The binder, a nanobody, covers a surface made mostly of loops on an isochorismatase-like domain-containing protein from Flammeovirgaceae. The patch combines exposed glycine backbone with aromatic, aliphatic and acidic side chains.

Target sequence: MKKALIIIDVQNDYFEGGIYPQFNTTAIVEPTIKAIEKAKQEGILIVFIKHEAPEGFLVKGTEGSEIHADLQPYLKDGVIVTKTFANSFKETNLEAVLEENNVTDLIITGIMTQNCVTHTAISQESEKYNVTVVGNACTAPNEMVHNVALVALTERVTVINSIEDYK

Starting nanobody: QVKLQESGGGLVQPGESLTLSCAVSVRIDSLRGVGWYRQAPGKQREMVASINRDGYTRYLDSVKGRFTVSRDNTKNTVKLQMNSLKPEDTAIYYCNAAAEEFFQLSNYWGQGTQVTVSS

Predicted complex (target, then binder):
Amino acid sequence: MKKALIIIDVQNDYFEGGIYPQFNTTAIVEPTIKAIEKAKQEGILIVFIKHEAPEGFLVKGTEGSEIHADLQPYLKDGVIVTKTFANSFKETNLEAVLEENNVTDLIITGIMTQNCVTHTAISQESEKYNVTVVGNACTAPNEMVHNVALVALTERVTVINSIEDYK
Amino acid sequence: QVKLQESGGGLVQPGESLTLSCAVSVRIDSLRGVGWYRQAPGKQREMVASINRDGYTRYLDSVKGRFTVSRDNTKNTVKLQMNSLKPEDTAIYYCNAAAEEFFQLSNYWGQGTQVTVSS
């Protein structure tokens, strides 16, 4: 079995000082780094998804679209895939990267739980993978939205509280 | 619905200043961000300056130090002070607002105001 850690949209506009700060954003950084460190130890493919929008927030070429500073040291340990749609597969090379690495299992983290995380996790392209979402490494505009999105995901994919629970 | 109305454009000489103003139909502190984009003939629209709800500003590199974005929450206006204008600043300038709707962001635009810097 070959695994990939998919880290979705952990970018400055979702943090303090950005256009659209999310619920409890500081608290997802440590679990995200834990997942990265586990992936490095176990030879799990690391994929950083970077969303680039033409307007609003996460605008291409702005500080708001840059990946969070605490993740910057880890970018060399993975592959960056840039997207413009919520579904990380849509019009990107993500599927090609996963197939080239013989990936069968996806571990999904990131922002926003109800949007890009969900759209990727339940996409048609992800149906051929065993998908796990790591709840404490995801966030949304508020706690209720986050929790409702996680519950909805359990009907379609595996949802775990933290990377330590991944089997 | 967020309605935006720009004013203050015009024809100026290089090195001169202009102030653009944008009237916003809702409280600016209810928006996630407001700002200015521009589109020159034959070019794509580009972000010029923005200010988020907390007051943090961002600028296109080519206008840093010359342009200043600001807001007045009591008058519901967003302004762009443009100093040391150059012919390459010639464009239609659009006011933009990012509003949170259904836990996503929607963008709203004004009609645009022309700024022409003579060459």

Structures and binding changes alike are computed predictions, not measurements. Numbering runs sequentially along each chain, without an antibody scheme.

At the start, the binder's CDR2 lies along target G17, G18 and I19, while CDR1 and CDR3 meet around target Y20. CDR3 also reaches target F57, P141 and V145, and the framework rests against target E55. Each variant is built on and compared with the reference, the best design so far.

## Variant 1: two valines in CDR3

L105V + N107V comes out behind the starting design in the prediction. Binder V105 still touches target Y20 and F57, and V107 adds target G56 to its contact with E55, but binder F103 loses its backbone hydrogen bond to target Q114. The valines may shift CDR3, though their effects cannot be separated.

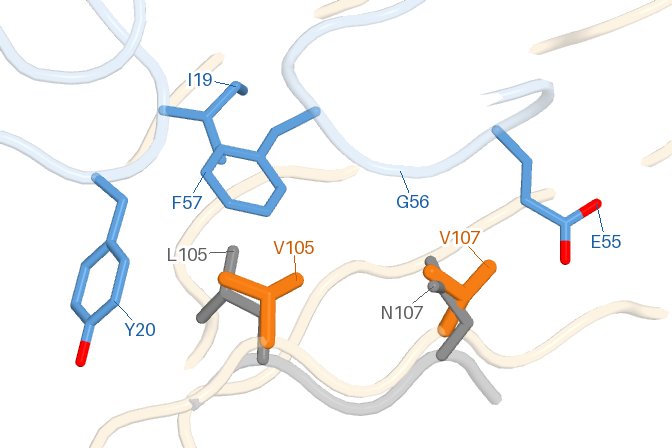
L105V + N107V near target Y20, E55 and F57, with old side chains gray, new ones orange and target residues blue. Each close-up shows one of several predicted models, with close polar atoms joined by dashes; the discussion ignores those that don't recur across predictions.

## Variant 2: leucine at 58

R58L is expected to be a weaker binder. The CDR2 arginine forms a salt bridge with target D13, whereas leucine only grazes target E63 and G64. The likely cost is a charge pair given up for little in return.

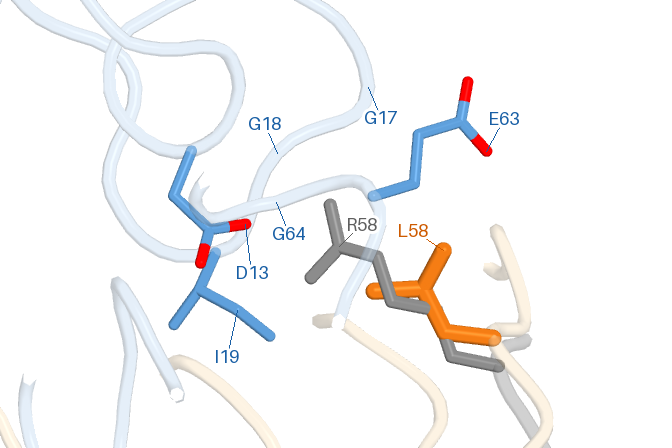
R58L beside target D13, E63 and G64.

## Variant 3: isoleucine at 32

With R32I, the modelled interaction gets much weaker. This CDR1 position keeps its contact with target Y20 and adds I19. However, hydrogen bonds disappear between binder N52 and target G17, and between the binder's F103 backbone and target Y20. A branched hydrophobic side chain here may unsettle neighbouring polar contacts.

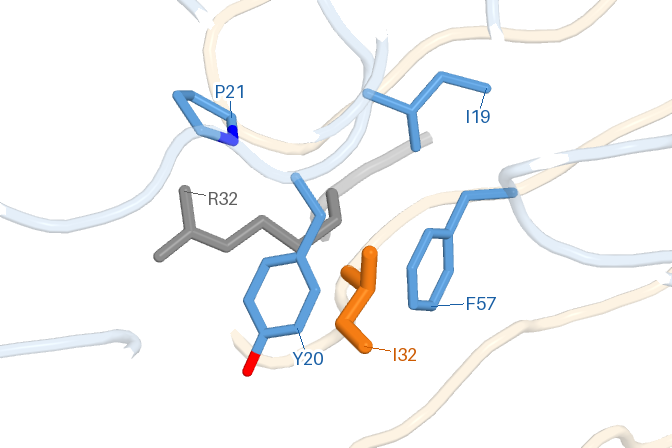
R32I beside target I19 and Y20.

## Variant 4: glutamine at 105

L105Q is a far poorer predicted binder. Leucine sits against target Y20 and F57, and with glutamine the nanobody cannot be placed reliably. A polar amide probably suits these aromatic rings poorly, since burying it sacrifices hydrogen bonds to water.

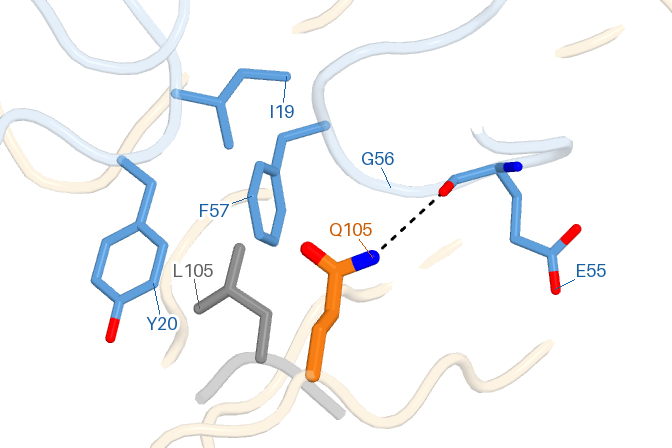
L105Q with target Y20 and F57.

## Variant 5: isoleucine at 105

L105I comes out ahead in the prediction and becomes the reference. Isoleucine meets target Y20 and F57 just as leucine does, while binder N52 loses some packing against target G18. These contacts do not explain the gain, though isoleucine's shape may fit the rings better.

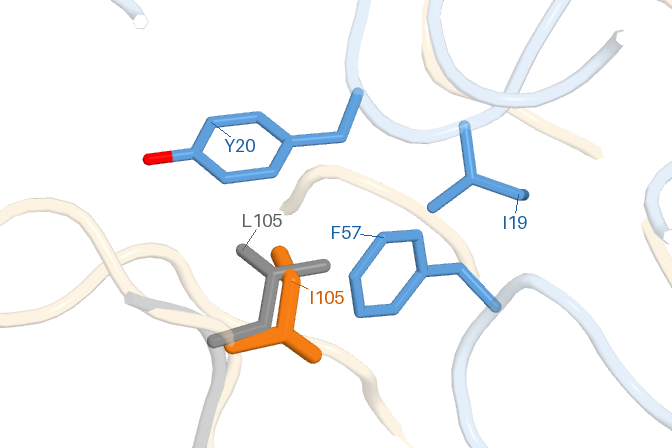
L105I with target I19, Y20 and F57.

## Variant 6: three adjacent CDR3 positions

F103L + Q104M + I105F is expected to be a much weaker binder. Binder L103 still touches target P141 and V145, M104 makes no lasting contact, and F105 spreads onto target I19 and G56. Target Y20 loses its hydrogen bonds to binder E100 and the backbone at 103. That loss plausibly matters more than the added packing, but no single edit can be blamed.

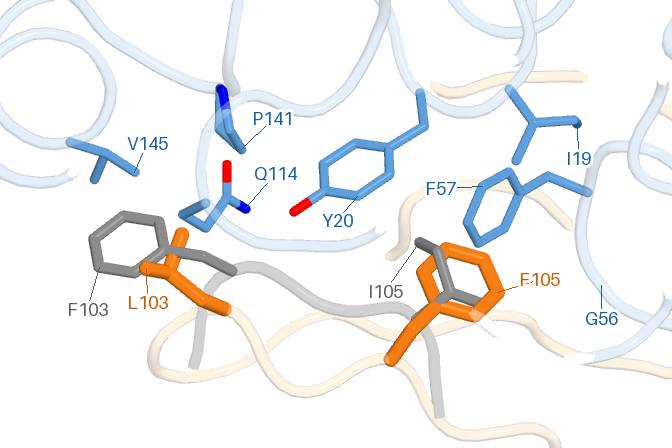
F103L + I105F among target Y20, F57, P141 and V145.

## Variant 7: positions 32, 100 and 103

R32H + E100Y + F103S falls far behind in the prediction. No dependable binding arrangement emerges. All three original residues contact target Y20, and serine also removes the ring covering target P141 and V145, so several supports may be lost together.

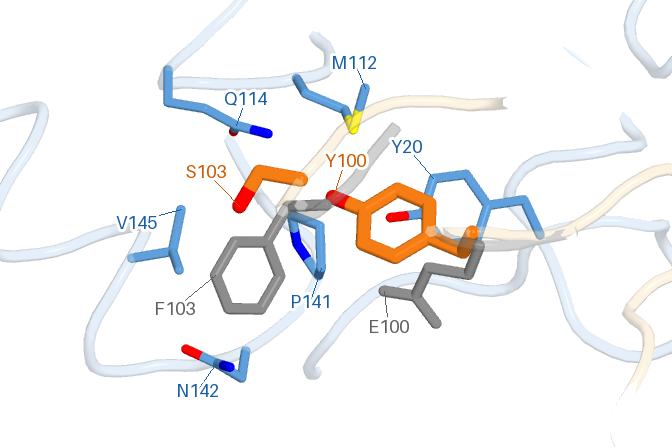
F103S + E100Y laid onto the reference pose, near target Y20, P141 and V145.

## Variant 8: amides at 58 and 98

The modelled interaction gets much weaker with R58N + A98Q, and the nanobody's placement becomes uncertain. Asparagine cannot keep the salt bridge to target D13, while glutamine puts a longer, polar group where alanine touches target G56. Either could contribute.

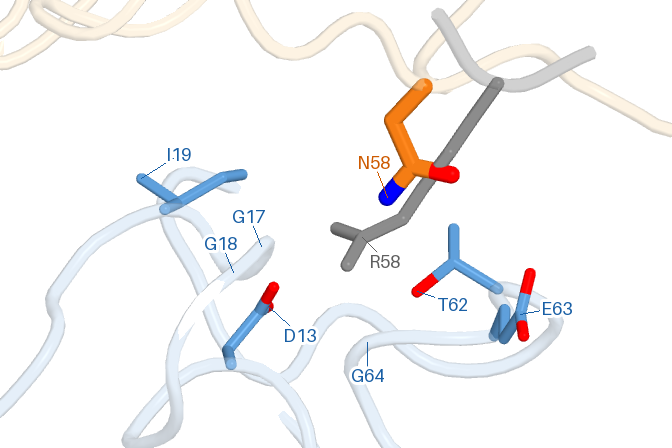
R58N near target D13, T62 and E63.

## Variant 9: positions 33, 58 and 105

G33E + R58F + I105L is a much poorer predicted binder, with no reliable docking geometry. Leucine at binder 105 is tolerated in the starting design, so suspicion falls more on the other edits. One removes the charge partner of target D13, and the other adds bulk and charge where glycine skims target I19.

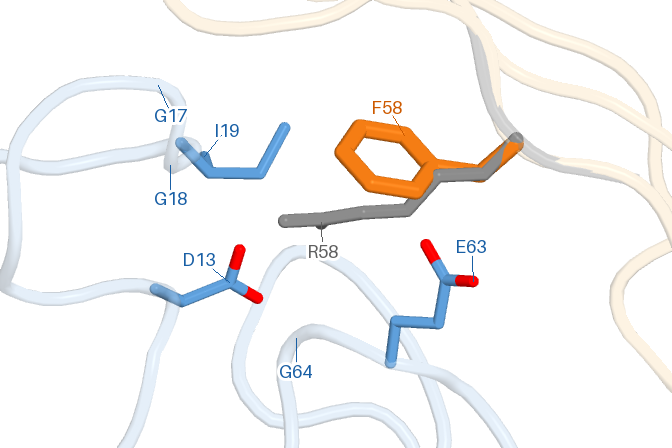
R58F laid onto the reference pose, near target D13 and E63.

## Variant 10: tyrosines at 32 and 58

R32Y + R58Y comes out far behind in the prediction. Rings replace the flexible arginines that meet target I19 and Y20 on one side and D13 on the other. The resulting complex is too uncertain to show which ring is at fault.

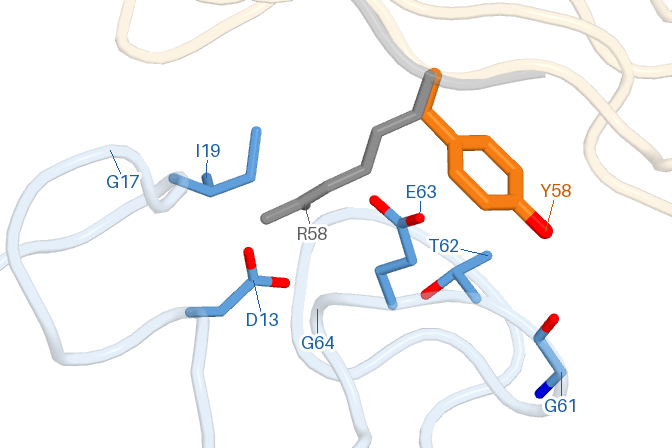
R58Y laid onto the reference pose, near target D13 and T62.

## Variant 11: positions 56, 58 and 98

Y56F + R58K + A98Q is expected to bind much more weakly, and finds no well-defined placement. The CDR2 edits are conservative, preserving the ring that faces target G17 and the positive charge that faces D13. A98Q recurs from variant 8, which makes glutamine beside target G56 a suspect without isolating it.

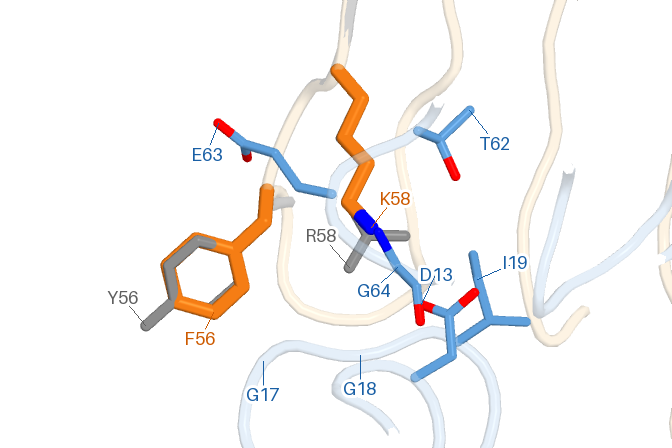
R58K + Y56F laid onto the reference pose, near target D13 and G17.

## Variant 12: tryptophan at 100

E100W makes the modelled interaction much weaker. The CDR3 glutamate both leans against target Y20 and hydrogen-bonds to it. Tryptophan is bulkier and lacks the carboxylate acceptor, which may be why the nanobody has no trustworthy position.

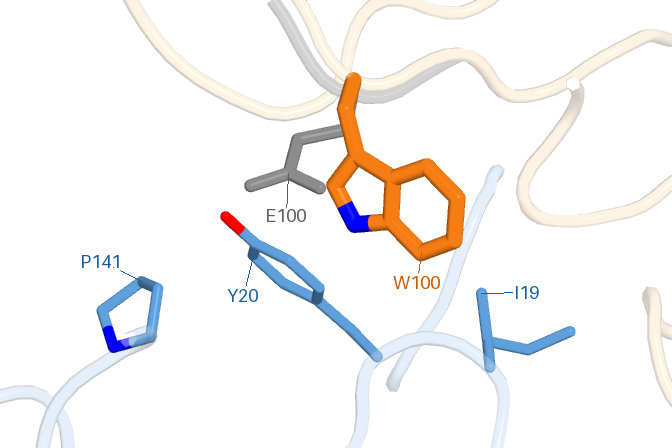
E100W laid onto the reference pose, beside target Y20 and P141.

## Variant 13: amides at 32 and 52

R32N + N52Q is a poorer predicted binder. Binder N32 trades arginine's packing on target I19 and Y20 for a hydrogen bond to the I19 backbone. Binder Q52 keeps the bonds to target G17 and G18, but binder Y56 loses contact with G17. The longer glutamine may nudge CDR2 aside.

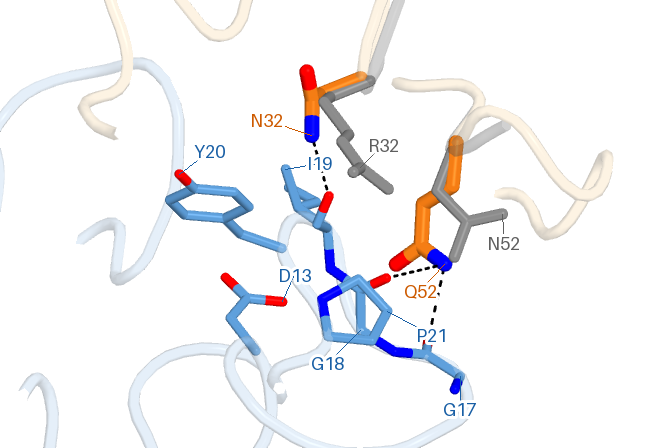
R32N + N52Q along target G17, G18, I19 and Y20.

## Variant 14: positions 32 and 98

With R32N + A98L, the modelled interaction gets stronger, and both edits join L105I in the reference. Binder N32 again bonds to the target's I19 backbone, while L98 extends alanine's contact with target G56 to I19. Binder R45 gains a salt bridge with target E55 as binder N107 lets go of E55 and G56.

Leucine may replace the hydrophobic cover that arginine gave target I19. Comparison with variant 13 suggests that the edit accompanying R32N matters, though neither companion is tested alone.

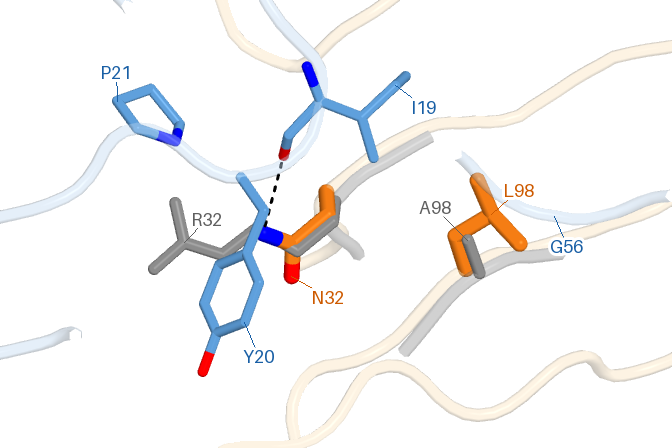
R32N + A98L around target I19, Y20 and G56.

## Variant 15: positions 98 and 105

L98N + I105F lands far behind the new reference in the prediction. Binder N98 leaves target I19 and touches F57, while F105 reaches target M112. Hydrogen bonds from binder N32, N52 and F103 to target I19, G17 and Y20, respectively, are lost. As in variant 6, phenylalanine at 105 accompanies wider packing but broken hydrogen bonds, hinting that it is too large.

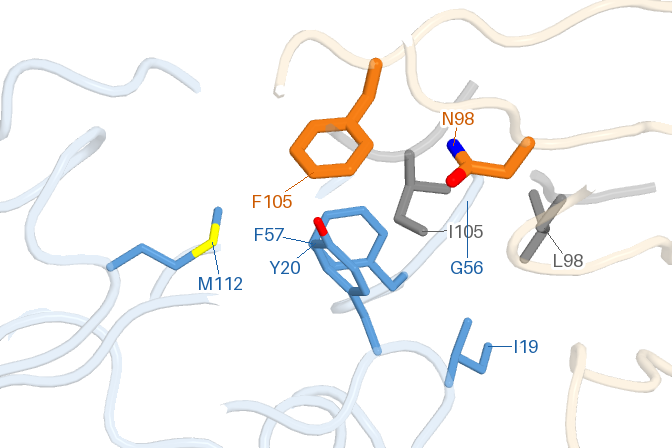
L98N + I105F among target I19, Y20, F57 and M112.

## Variant 16: three CDR2 positions

D54A + Y56N + R58Y is expected to be a stronger binder and becomes the reference. Binder A54 settles against target G17, which aspartate only brushed, and N56 replaces ring packing with a hydrogen bond to the G17 backbone. Binder Y58 gives up the salt bridge to target D13 and rests on T62. Binder M47 also meets target V59, while binder N52 loses its bond to target G18.

The salt bridge is therefore dispensable in this setting, perhaps because the new contacts compensate. R58Y also appears in variant 10, so its companions evidently matter.

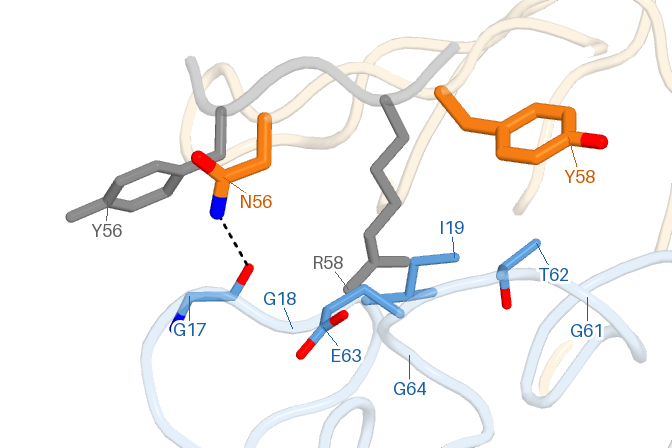
Y56N + R58Y beside target G17 and T62.

## Variant 17: positions 32 and 100

N32W + E100V is a far poorer predicted binder. Both new side chains touch target Y20, but the hydrogen bonds to that tyrosine from position 100 and to the target's I19 backbone from position 32 are gone. Hydrophobic contact appears to be a poor substitute.

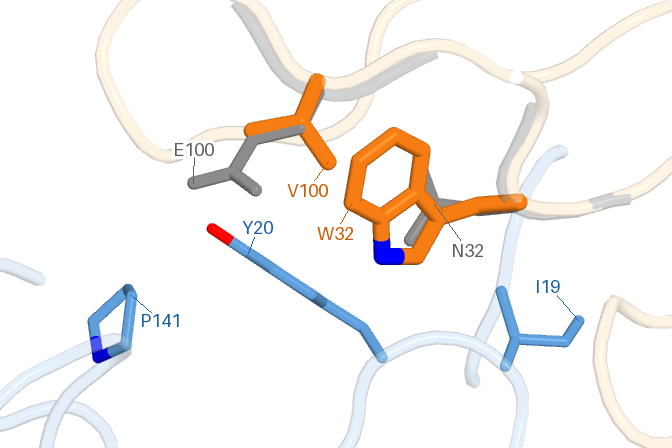
N32W + E100V beside target I19, Y20 and P141.

## What the target wants

The best design is variant 16, which carries R32N + D54A + Y56N + R58Y + A98L + L105I. It is a much better predicted binder than the start, with a confidently modelled interface.

Final nanobody: QVKLQESGGGLVQPGESLTLSCAVSVRIDSLNGVGWYRQAPGKQREMVASINRAGNTYYLDSVKGRFTVSRDNTKNTVKLQMNSLKPEDTAIYYCNALAEEFFQISNYWGQGTQVTVSS

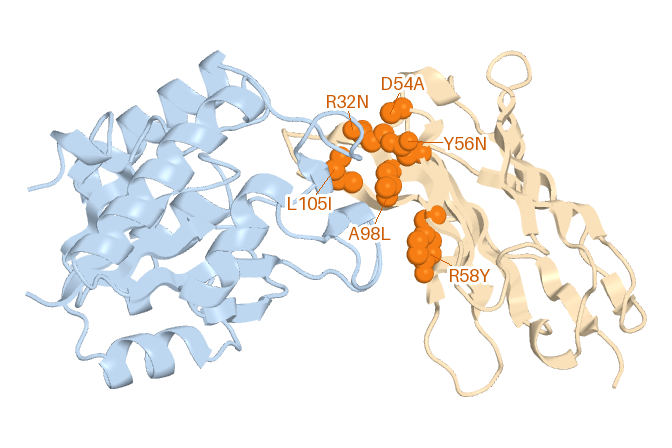
The final complex, with the target pale blue, the binder pale orange and side chains that differ from the start as orange spheres.

The predictions favor hydrogen bonds along the target loop from G17 to Y20, flanked by hydrophobic packing. On the binder, short amides at 32, 52 and 56 bond to that loop's backbone, while E100 and the F103 backbone bond to target Y20. Isoleucine is the preferred residue tried at 105, against target Y20 and F57. Binder L98 covers target I19 and G56, A54 meets G17, and Y58 meets T62, although these three are supported only in combinations. The binder's F103 ring lies on target P141 and V145, and its framework Y37, R45 and W109 surround target E55.

The predictions disfavor glutamine at binder 105, isoleucine at 32, tryptophan at 100, and losing the R58 salt bridge without replacement contacts. Combined edits also argue, less firmly, against aromatic rings at 32 or 105 and amides at 98. Above all, they favor keeping the hydrogen bonds to target Y20 over adding hydrophobic bulk around it.